# Designing an antibody Fv against a DUF86 domain-containing protein

The target is a DUF86 domain-containing protein from the Bacteroidota/Chlorobiota group. The site is mostly helical, with a short stretch of strand and loop, and it mixes hydrophobic side chains with polar and acidic ones.

Target sequence: MSKRSDKLLLEDILEAIESILEYTNDITVEEFFTNKKTKDAVVRNFEIIGEAANKLSRELKENNRQVDWQGIIGFRNVIVHDYFGVDYEVVWNIKNNHLPKLKEEIGRLINKY

Starting Fv: VH: QVQLQESGPGLVAPSQSLSITCTVSGFPLKNYYFNWVRQPPGKGLEWLGMISTSGNTAYNSALKSRLSISKDNSKSQVFLKMNSLHTDDTARYYCARTYALALGYWGQGTTVTVSS VL: DIVLTQSPASLSASVGETVTITCRASGNINGYLAWYQQKQGKSPQLLVYYASFLMDGVPSRFSGSGSGTQYSLKINSLQPDDFGSYYCQHTYSFPYTFGGGTKLEIK

All structures and outcomes described here come from computational prediction and assessment of the interface, not from measurement. Residues are numbered sequentially along each chain, without an antibody numbering scheme.

In the starting model, the light chain lies along the target helix that runs from Gln70 to Val78. The heavy chain covers the target's His81, Tyr83 and Phe84 and continues past Asp87 to Glu89, Val90 and Asn93.

## CDR-L2 and its surroundings

The first candidate, light-chain Y49Q, ranks far below the starting design. Tyr49 is a framework residue just before CDR-L2, and its ring rests against target Val78. With glutamine there, the complex cannot be modelled reliably. A flexible polar amide is probably a poor substitute for a ring over this hydrophobic surface.

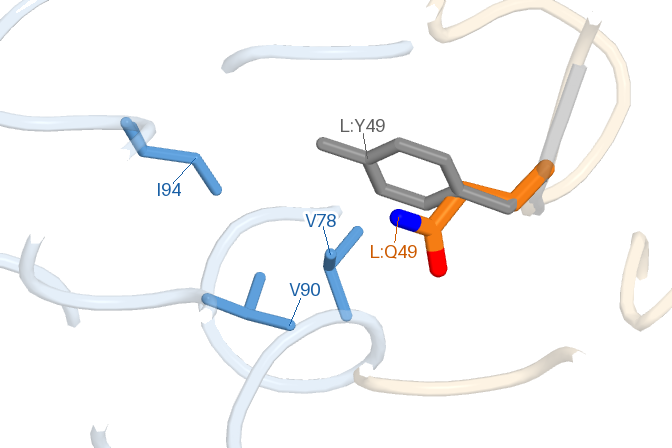
Light-chain Y49Q laid onto the earlier pose near target Val78, Val90 and Ile94, with the old side chain gray, the new one orange and target residues blue. Dashes in these pictures mark polar contacts in a single prediction; the text counts only contacts that most of the models share.

Combining heavy-chain Y33F and Y105N with light-chain F53H also ranks far lower. Heavy-chain Tyr33, in CDR-H1, hydrogen-bonds to the backbone of target Tyr83 and touches Phe84, while Tyr105, in CDR-H3, hydrogen-bonds to target Glu89. Light-chain Phe53, in CDR-L2, covers target Gly71, Phe75, Val78 and Ile94. The mutations remove hydroxyls and make a hydrophobic contact more polar, but no dependable binding mode emerges and their effects cannot be separated.

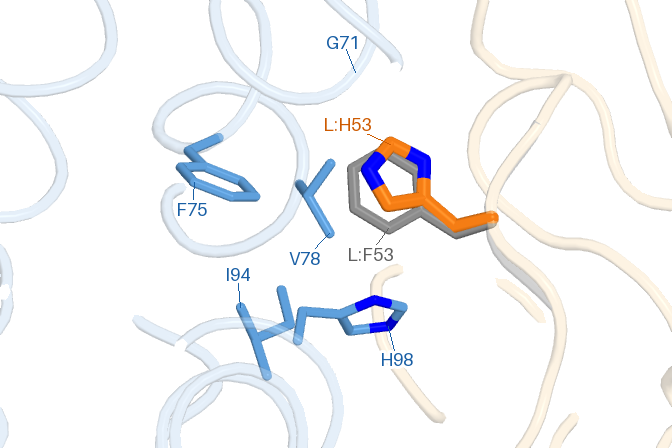
Light-chain F53H laid onto the earlier pose near target Gly71, Phe75, Val78, Ile94 and His98.

Heavy-chain A100S with light-chain D56N and F94E ranks higher, and all three mutations carry forward. In CDR-H3, Ser100 keeps alanine's backbone hydrogen bond to target Asp87 and its contact with Val90, and adds a hydrogen bond to the backbone of target Val78. Light-chain residue 56 only grazes target Asn97 before and after, and light-chain residue 94 makes no lasting contact either way. The new bond is the most visible explanation, though this candidate does not isolate it.

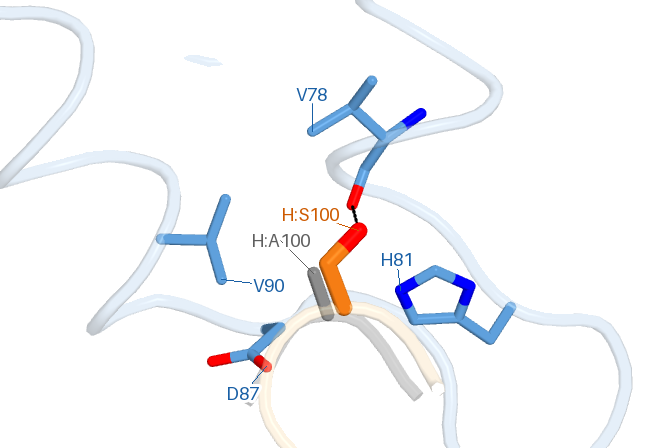
Heavy-chain A100S with target Val78, His81, Asp87 and Val90.

Light-chain Y50R is predicted to bind much more weakly than the best design so far. Tyr50, in CDR-L2, lies across target Gly74, Asn77 and Val78 and hydrogen-bonds to Asn77. The arginine version has no trustworthy placement on the target. A glycine leaves a flat spot on a helix, which likely suits a ring better than a long, charged chain.

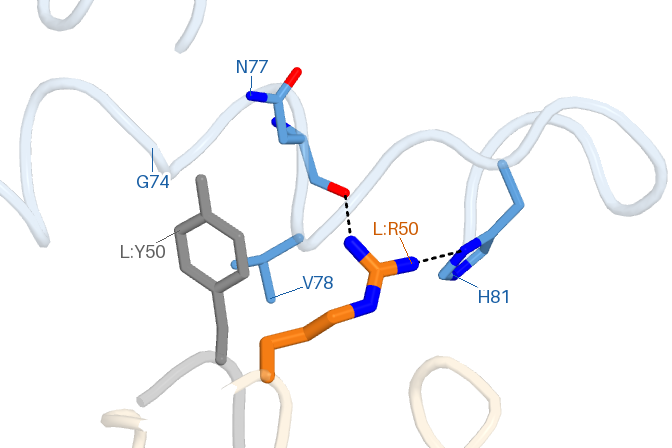
Light-chain Y50R with target Gly74, Asn77, Val78 and His81.

## CDR-H3 and CDR-H1

Heavy-chain S100Q ranks far lower. Serine fits between target Val78, Asp87 and Val90, close enough to bond to the target's backbone. Glutamine can also donate hydrogen bonds, but it is much longer, and the model no longer settles on a complex. Lack of room is the likely cause.

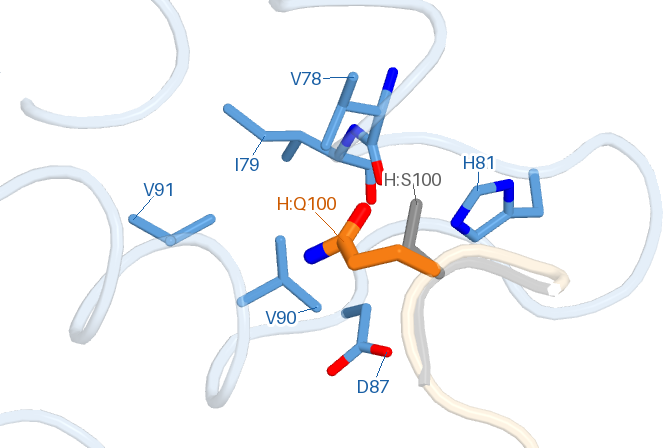
Heavy-chain S100Q laid onto the earlier pose near target Val78, Ile79, His81, Asp87, Val90 and Val91.

The next candidate joins heavy-chain T53Y and S100G to light-chain Y32R, and it ranks much lower. Heavy-chain Gly100 keeps the backbone bond to target Asp87 but loses the Val78 bond and the Val90 contact. In CDR-L1, Arg32 only brushes target Asn77 and His81, where tyrosine sat against Asn77. Heavy-chain residue 53, in CDR-H2, stays clear of the target. Light-chain Tyr50 also loses its bond to target Asn77, and heavy-chain Tyr105 its packing against target Glu89, so the losses span both chains.

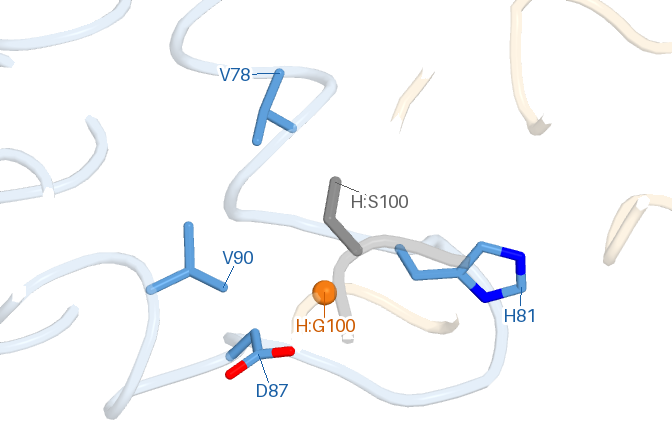
Heavy-chain S100G with target Val78, His81, Asp87 and Val90.

Heavy-chain Y33F with light-chain N56D is predicted to bind more weakly. In the best design so far, heavy-chain Tyr33 touches target Tyr83 and Phe84, whereas phenylalanine reaches only Phe84. Light-chain residue 56 remains at the fringe of target Asn97, now with its original negative charge. Either mutation could account for the drop, which comes despite added packing between heavy-chain Tyr99 and target Asn93.

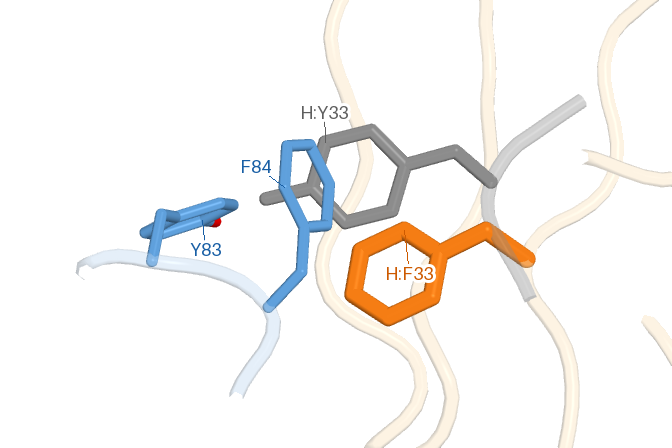
Heavy-chain Y33F with target Tyr83 and Phe84.

Heavy-chain Y99H and S100H, together with light-chain Y32A, rank far lower. Tyr99, in CDR-H3, lies against target Glu89 and Val90 and hydrogen-bonds to Asn93, a reach that histidine probably cannot match. The second histidine puts a ring in serine's small space, and alanine removes the light-chain ring beside target Asn77. The predicted complex is too uncertain to show which matters most.

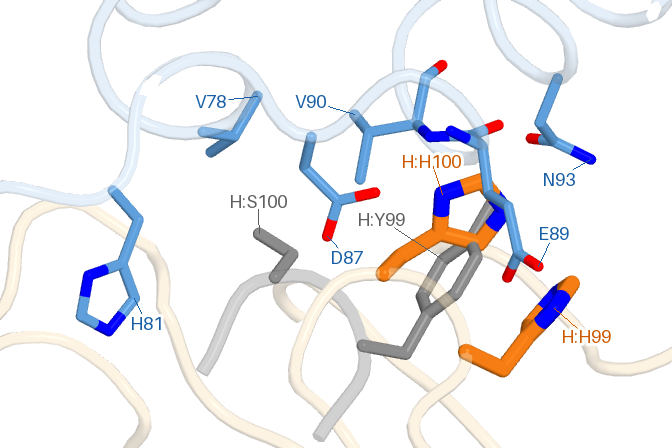
Heavy-chain S100H and Y99H with target Val78, His81, Asp87, Glu89, Val90 and Asn93.

## The light-chain rim and the central contacts

Light-chain G31L is predicted to bind more tightly and joins the best design so far. Gly31, in CDR-L1, has no side chain to offer the target, while leucine reaches target Gln70. Covering the nonpolar part of that glutamine plausibly extends the interface, enough to outweigh the lost contact between neighbouring light-chain Tyr32 and target Asn77.

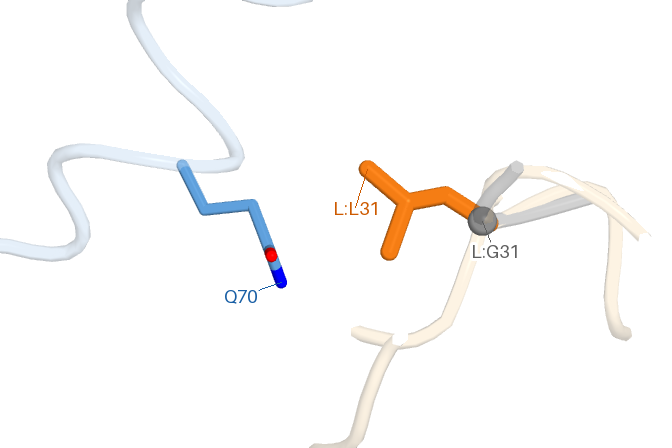
Light-chain G31L with target Gln70.

A candidate with heavy-chain Y33R and light-chain Y50N and F53G ranks far lower. It strips the CDR-L2 rings from the target surface around Gly74, Phe75, Val78 and Ile94, along with the contact light-chain Phe53 now makes with target His98. It also replaces the heavy-chain ring beside target Tyr83 and Phe84 with a charged chain. No credible complex results, which fits a large loss of hydrophobic cover without singling out one mutation.

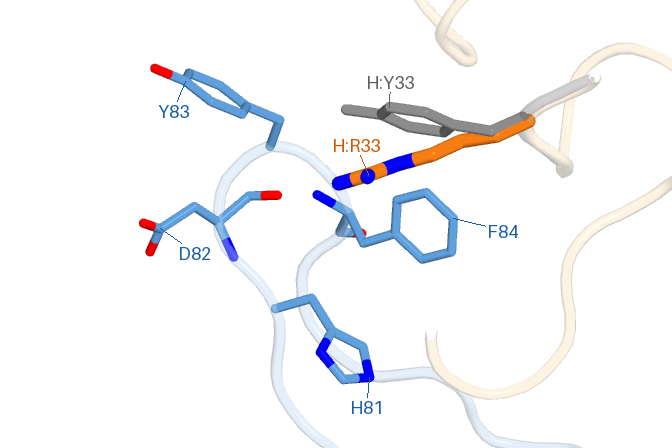
Heavy-chain Y33R laid onto the earlier pose near target His81, Asp82, Tyr83 and Phe84.

On its own, heavy-chain S100G ranks lower. The backbone bond to target Asp87 survives, but the Val78 hydrogen bond and the Val90 contact go with the side chain. Light-chain Tyr49 picks up a contact with target Val90, which does not make up the difference. This isolated mutation supports the idea that serine's side chain contributes.

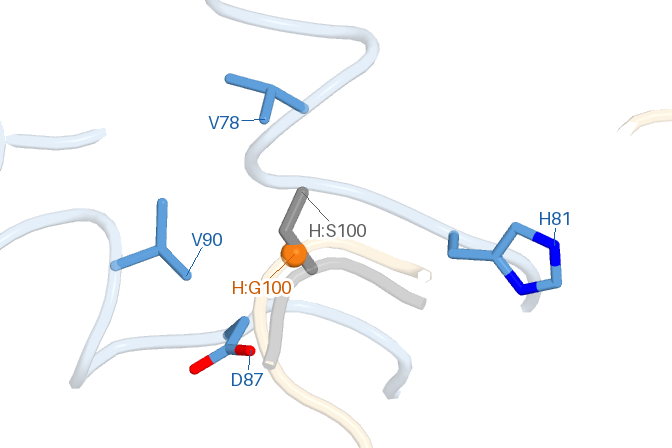
Heavy-chain S100G with target Val78, His81, Asp87 and Val90.

Much weaker binding is predicted for heavy-chain Y32W and T98E with light-chain L31S. Heavy-chain Tyr32, in CDR-H1, only skims target Glu89, and Thr98, in CDR-H3, touches target Phe84. The mutations add bulk, bring a negative charge near target Asp87 and Glu89, and give up the leucine at target Gln70. Any of these could hurt, and the model offers no reliable arrangement to decide among them.

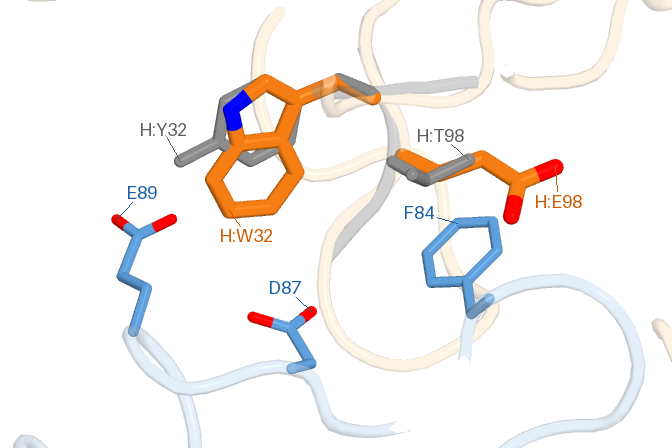
Heavy-chain Y32W and T98E laid onto the earlier pose near target Phe84, Asp87 and Glu89.

Heavy-chain T98I and S100T with light-chain Y49L look conservative, yet rank far lower. Isoleucine enlarges the residue beside target Phe84, threonine adds a methyl group to the serine that bonds to target Val78, and leucine replaces the ring against that same valine. The docking becomes uncertain. Shape may matter here as much as chemical class, though the mutations are only seen together.

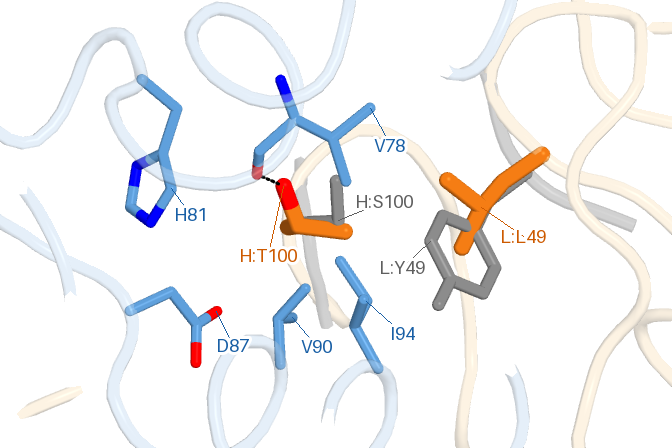
Heavy-chain S100T and light-chain Y49L with target Val78, His81, Asp87, Val90 and Ile94.

## The heavy-chain loops around target Phe84

Heavy-chain N56I and T98G with light-chain S52N rank higher, and all three are kept. Heavy-chain Ile56, in CDR-H2, lightly touches target Tyr83, where asparagine made no stable contact. Heavy-chain Gly98 gives up threonine's contact with target Phe84 and just reaches Asp87. In CDR-L2, Asn52 preserves serine's hydrogen bond to target Asp68.

The larger changes are indirect. Heavy-chain Met50 and Ser52 now meet target Phe84, and heavy-chain Tyr33 bonds to target Asp87, although heavy-chain Ser100 loses its contact with target Val90. Removing the threonine may let the loops settle differently around Phe84.

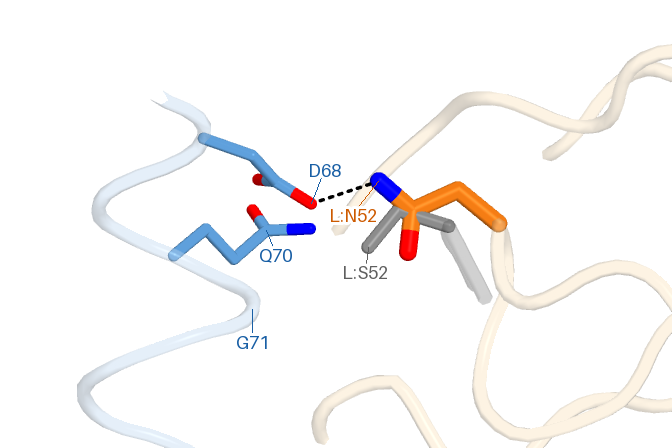
Light-chain S52N with target Asp68, Gln70 and Gly71.

Heavy-chain Y99F is predicted to bind far more weakly. The ring still lies against target Glu89 and Val90 and touches Asn93, but without the hydroxyl it cannot hydrogen-bond to Asn93. Light-chain Tyr49 bonds to that asparagine instead, and heavy-chain Ser100 and Leu101 gain contacts with target Val90 and Phe84, respectively. These gains do not compensate, which suggests that this particular hydroxyl is important.

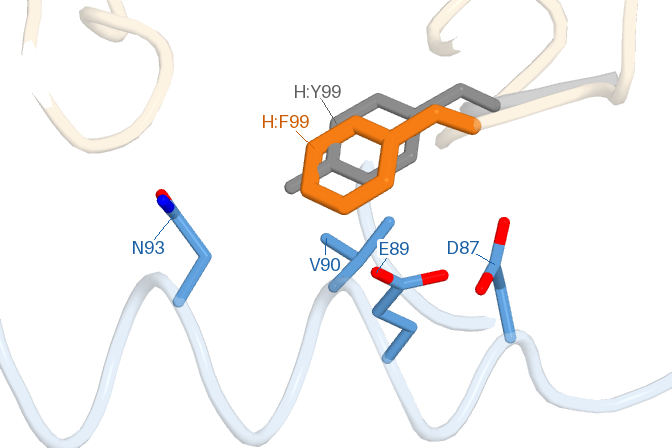
Heavy-chain Y99F with target Asp87, Glu89, Val90 and Asn93.

With heavy-chain G98Y, the design ranks far lower. Glycine was just within reach of target Asp87, and the tyrosine finds no lasting partner on the target. Heavy-chain Met50 and Ser52 lose target Phe84, and heavy-chain Tyr33 loses its bond to target Asp87, while heavy-chain Ser100 and Leu101 gain contacts with target Val90 and Val78. Bulk at this position seems to undo the arrangement seen with glycine.

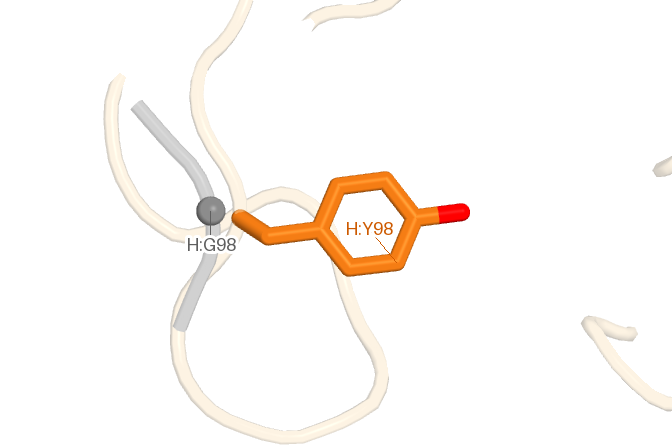
Heavy-chain G98Y, with no target residue close enough to be drawn.

Heavy-chain Y33G with L103G ranks higher, and both mutations are kept. Gly33 gives up tyrosine's contact with target Phe84 and its bond to Asp87, and residue 103, in CDR-H3, has no persistent target contact in either form. Heavy-chain Ile56 and Leu101, however, now lie against target Phe84. Phenylalanine or arginine at heavy-chain position 33 would still take up space, so glycine may help by letting other residues close in. The share due to L103G is unknown.

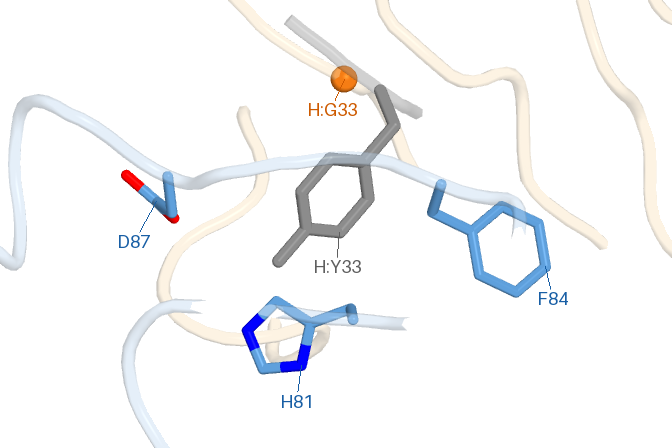
Heavy-chain Y33G with target His81, Phe84 and Asp87.

## The interface as a whole

This last candidate is the best overall, ranking far above the start with a confidently predicted interface. It carries heavy-chain Y33G, N56I, T98G, A100S and L103G, and light-chain G31L, S52N, D56N and F94E.

Final Fv: VH: QVQLQESGPGLVAPSQSLSITCTVSGFPLKNYGFNWVRQPPGKGLEWLGMISTSGITAYNSALKSRLSISKDNSKSQVFLKMNSLHTDDTARYYCARGYSLAGGYWGQGTTVTVSS VL: DIVLTQSPASLSASVGETVTITCRASGNINLYLAWYQQKQGKSPQLLVYYANFLMNGVPSRFSGSGSGTQYSLKINSLQPDDFGSYYCQHTYSEPYTFGGGTKLEIK

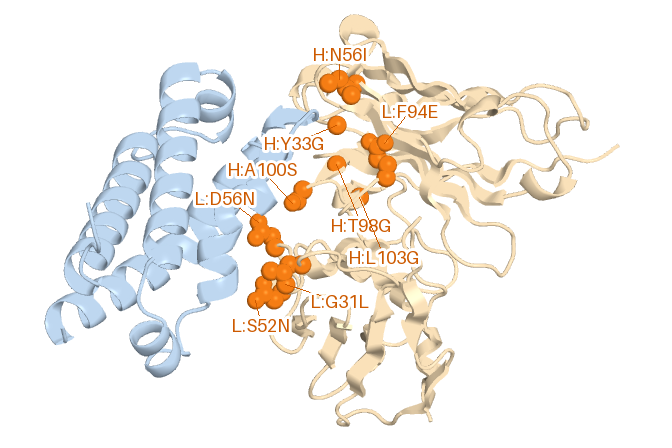
The final complex, with the target pale blue, the binder pale orange and side chains that differ from the start shown as orange spheres.

On the light chain, the predictions favor aromatic cover for the target helix. Tyr49 and Tyr50 each suffer from a single polar or charged replacement, and Phe53 spans the target patch around Phe75, Val78 and Ile94, though it is never changed alone. At the rim, light-chain Leu31 suits target Gln70, Tyr32 again touches target Asn77, and Asn52 and Asn56 hydrogen-bond to target Asp68 and Asn97.

In CDR-H3, they favor precise polar contacts: Tyr99 with its hydroxyl on target Asn93, and a small Ser100 bonded to target Asp87 and the Val78 backbone. Heavy-chain Arg97 forms a salt bridge with target Glu89, and Tyr105 hydrogen-bonds to it, as in the starting design.

Around target Phe84, the favored design has glycines at heavy-chain positions 33 and 98, both introduced alongside other mutations, with heavy-chain Met50, Ser52, Ile56, Ala58 and Leu101 surrounding the ring. The predictions argue against bulk at heavy-chain positions 98 and 100, against removing the Ser100 side chain or the Tyr99 hydroxyl, and against trading the light-chain rings over target Val78 for flexible polar groups.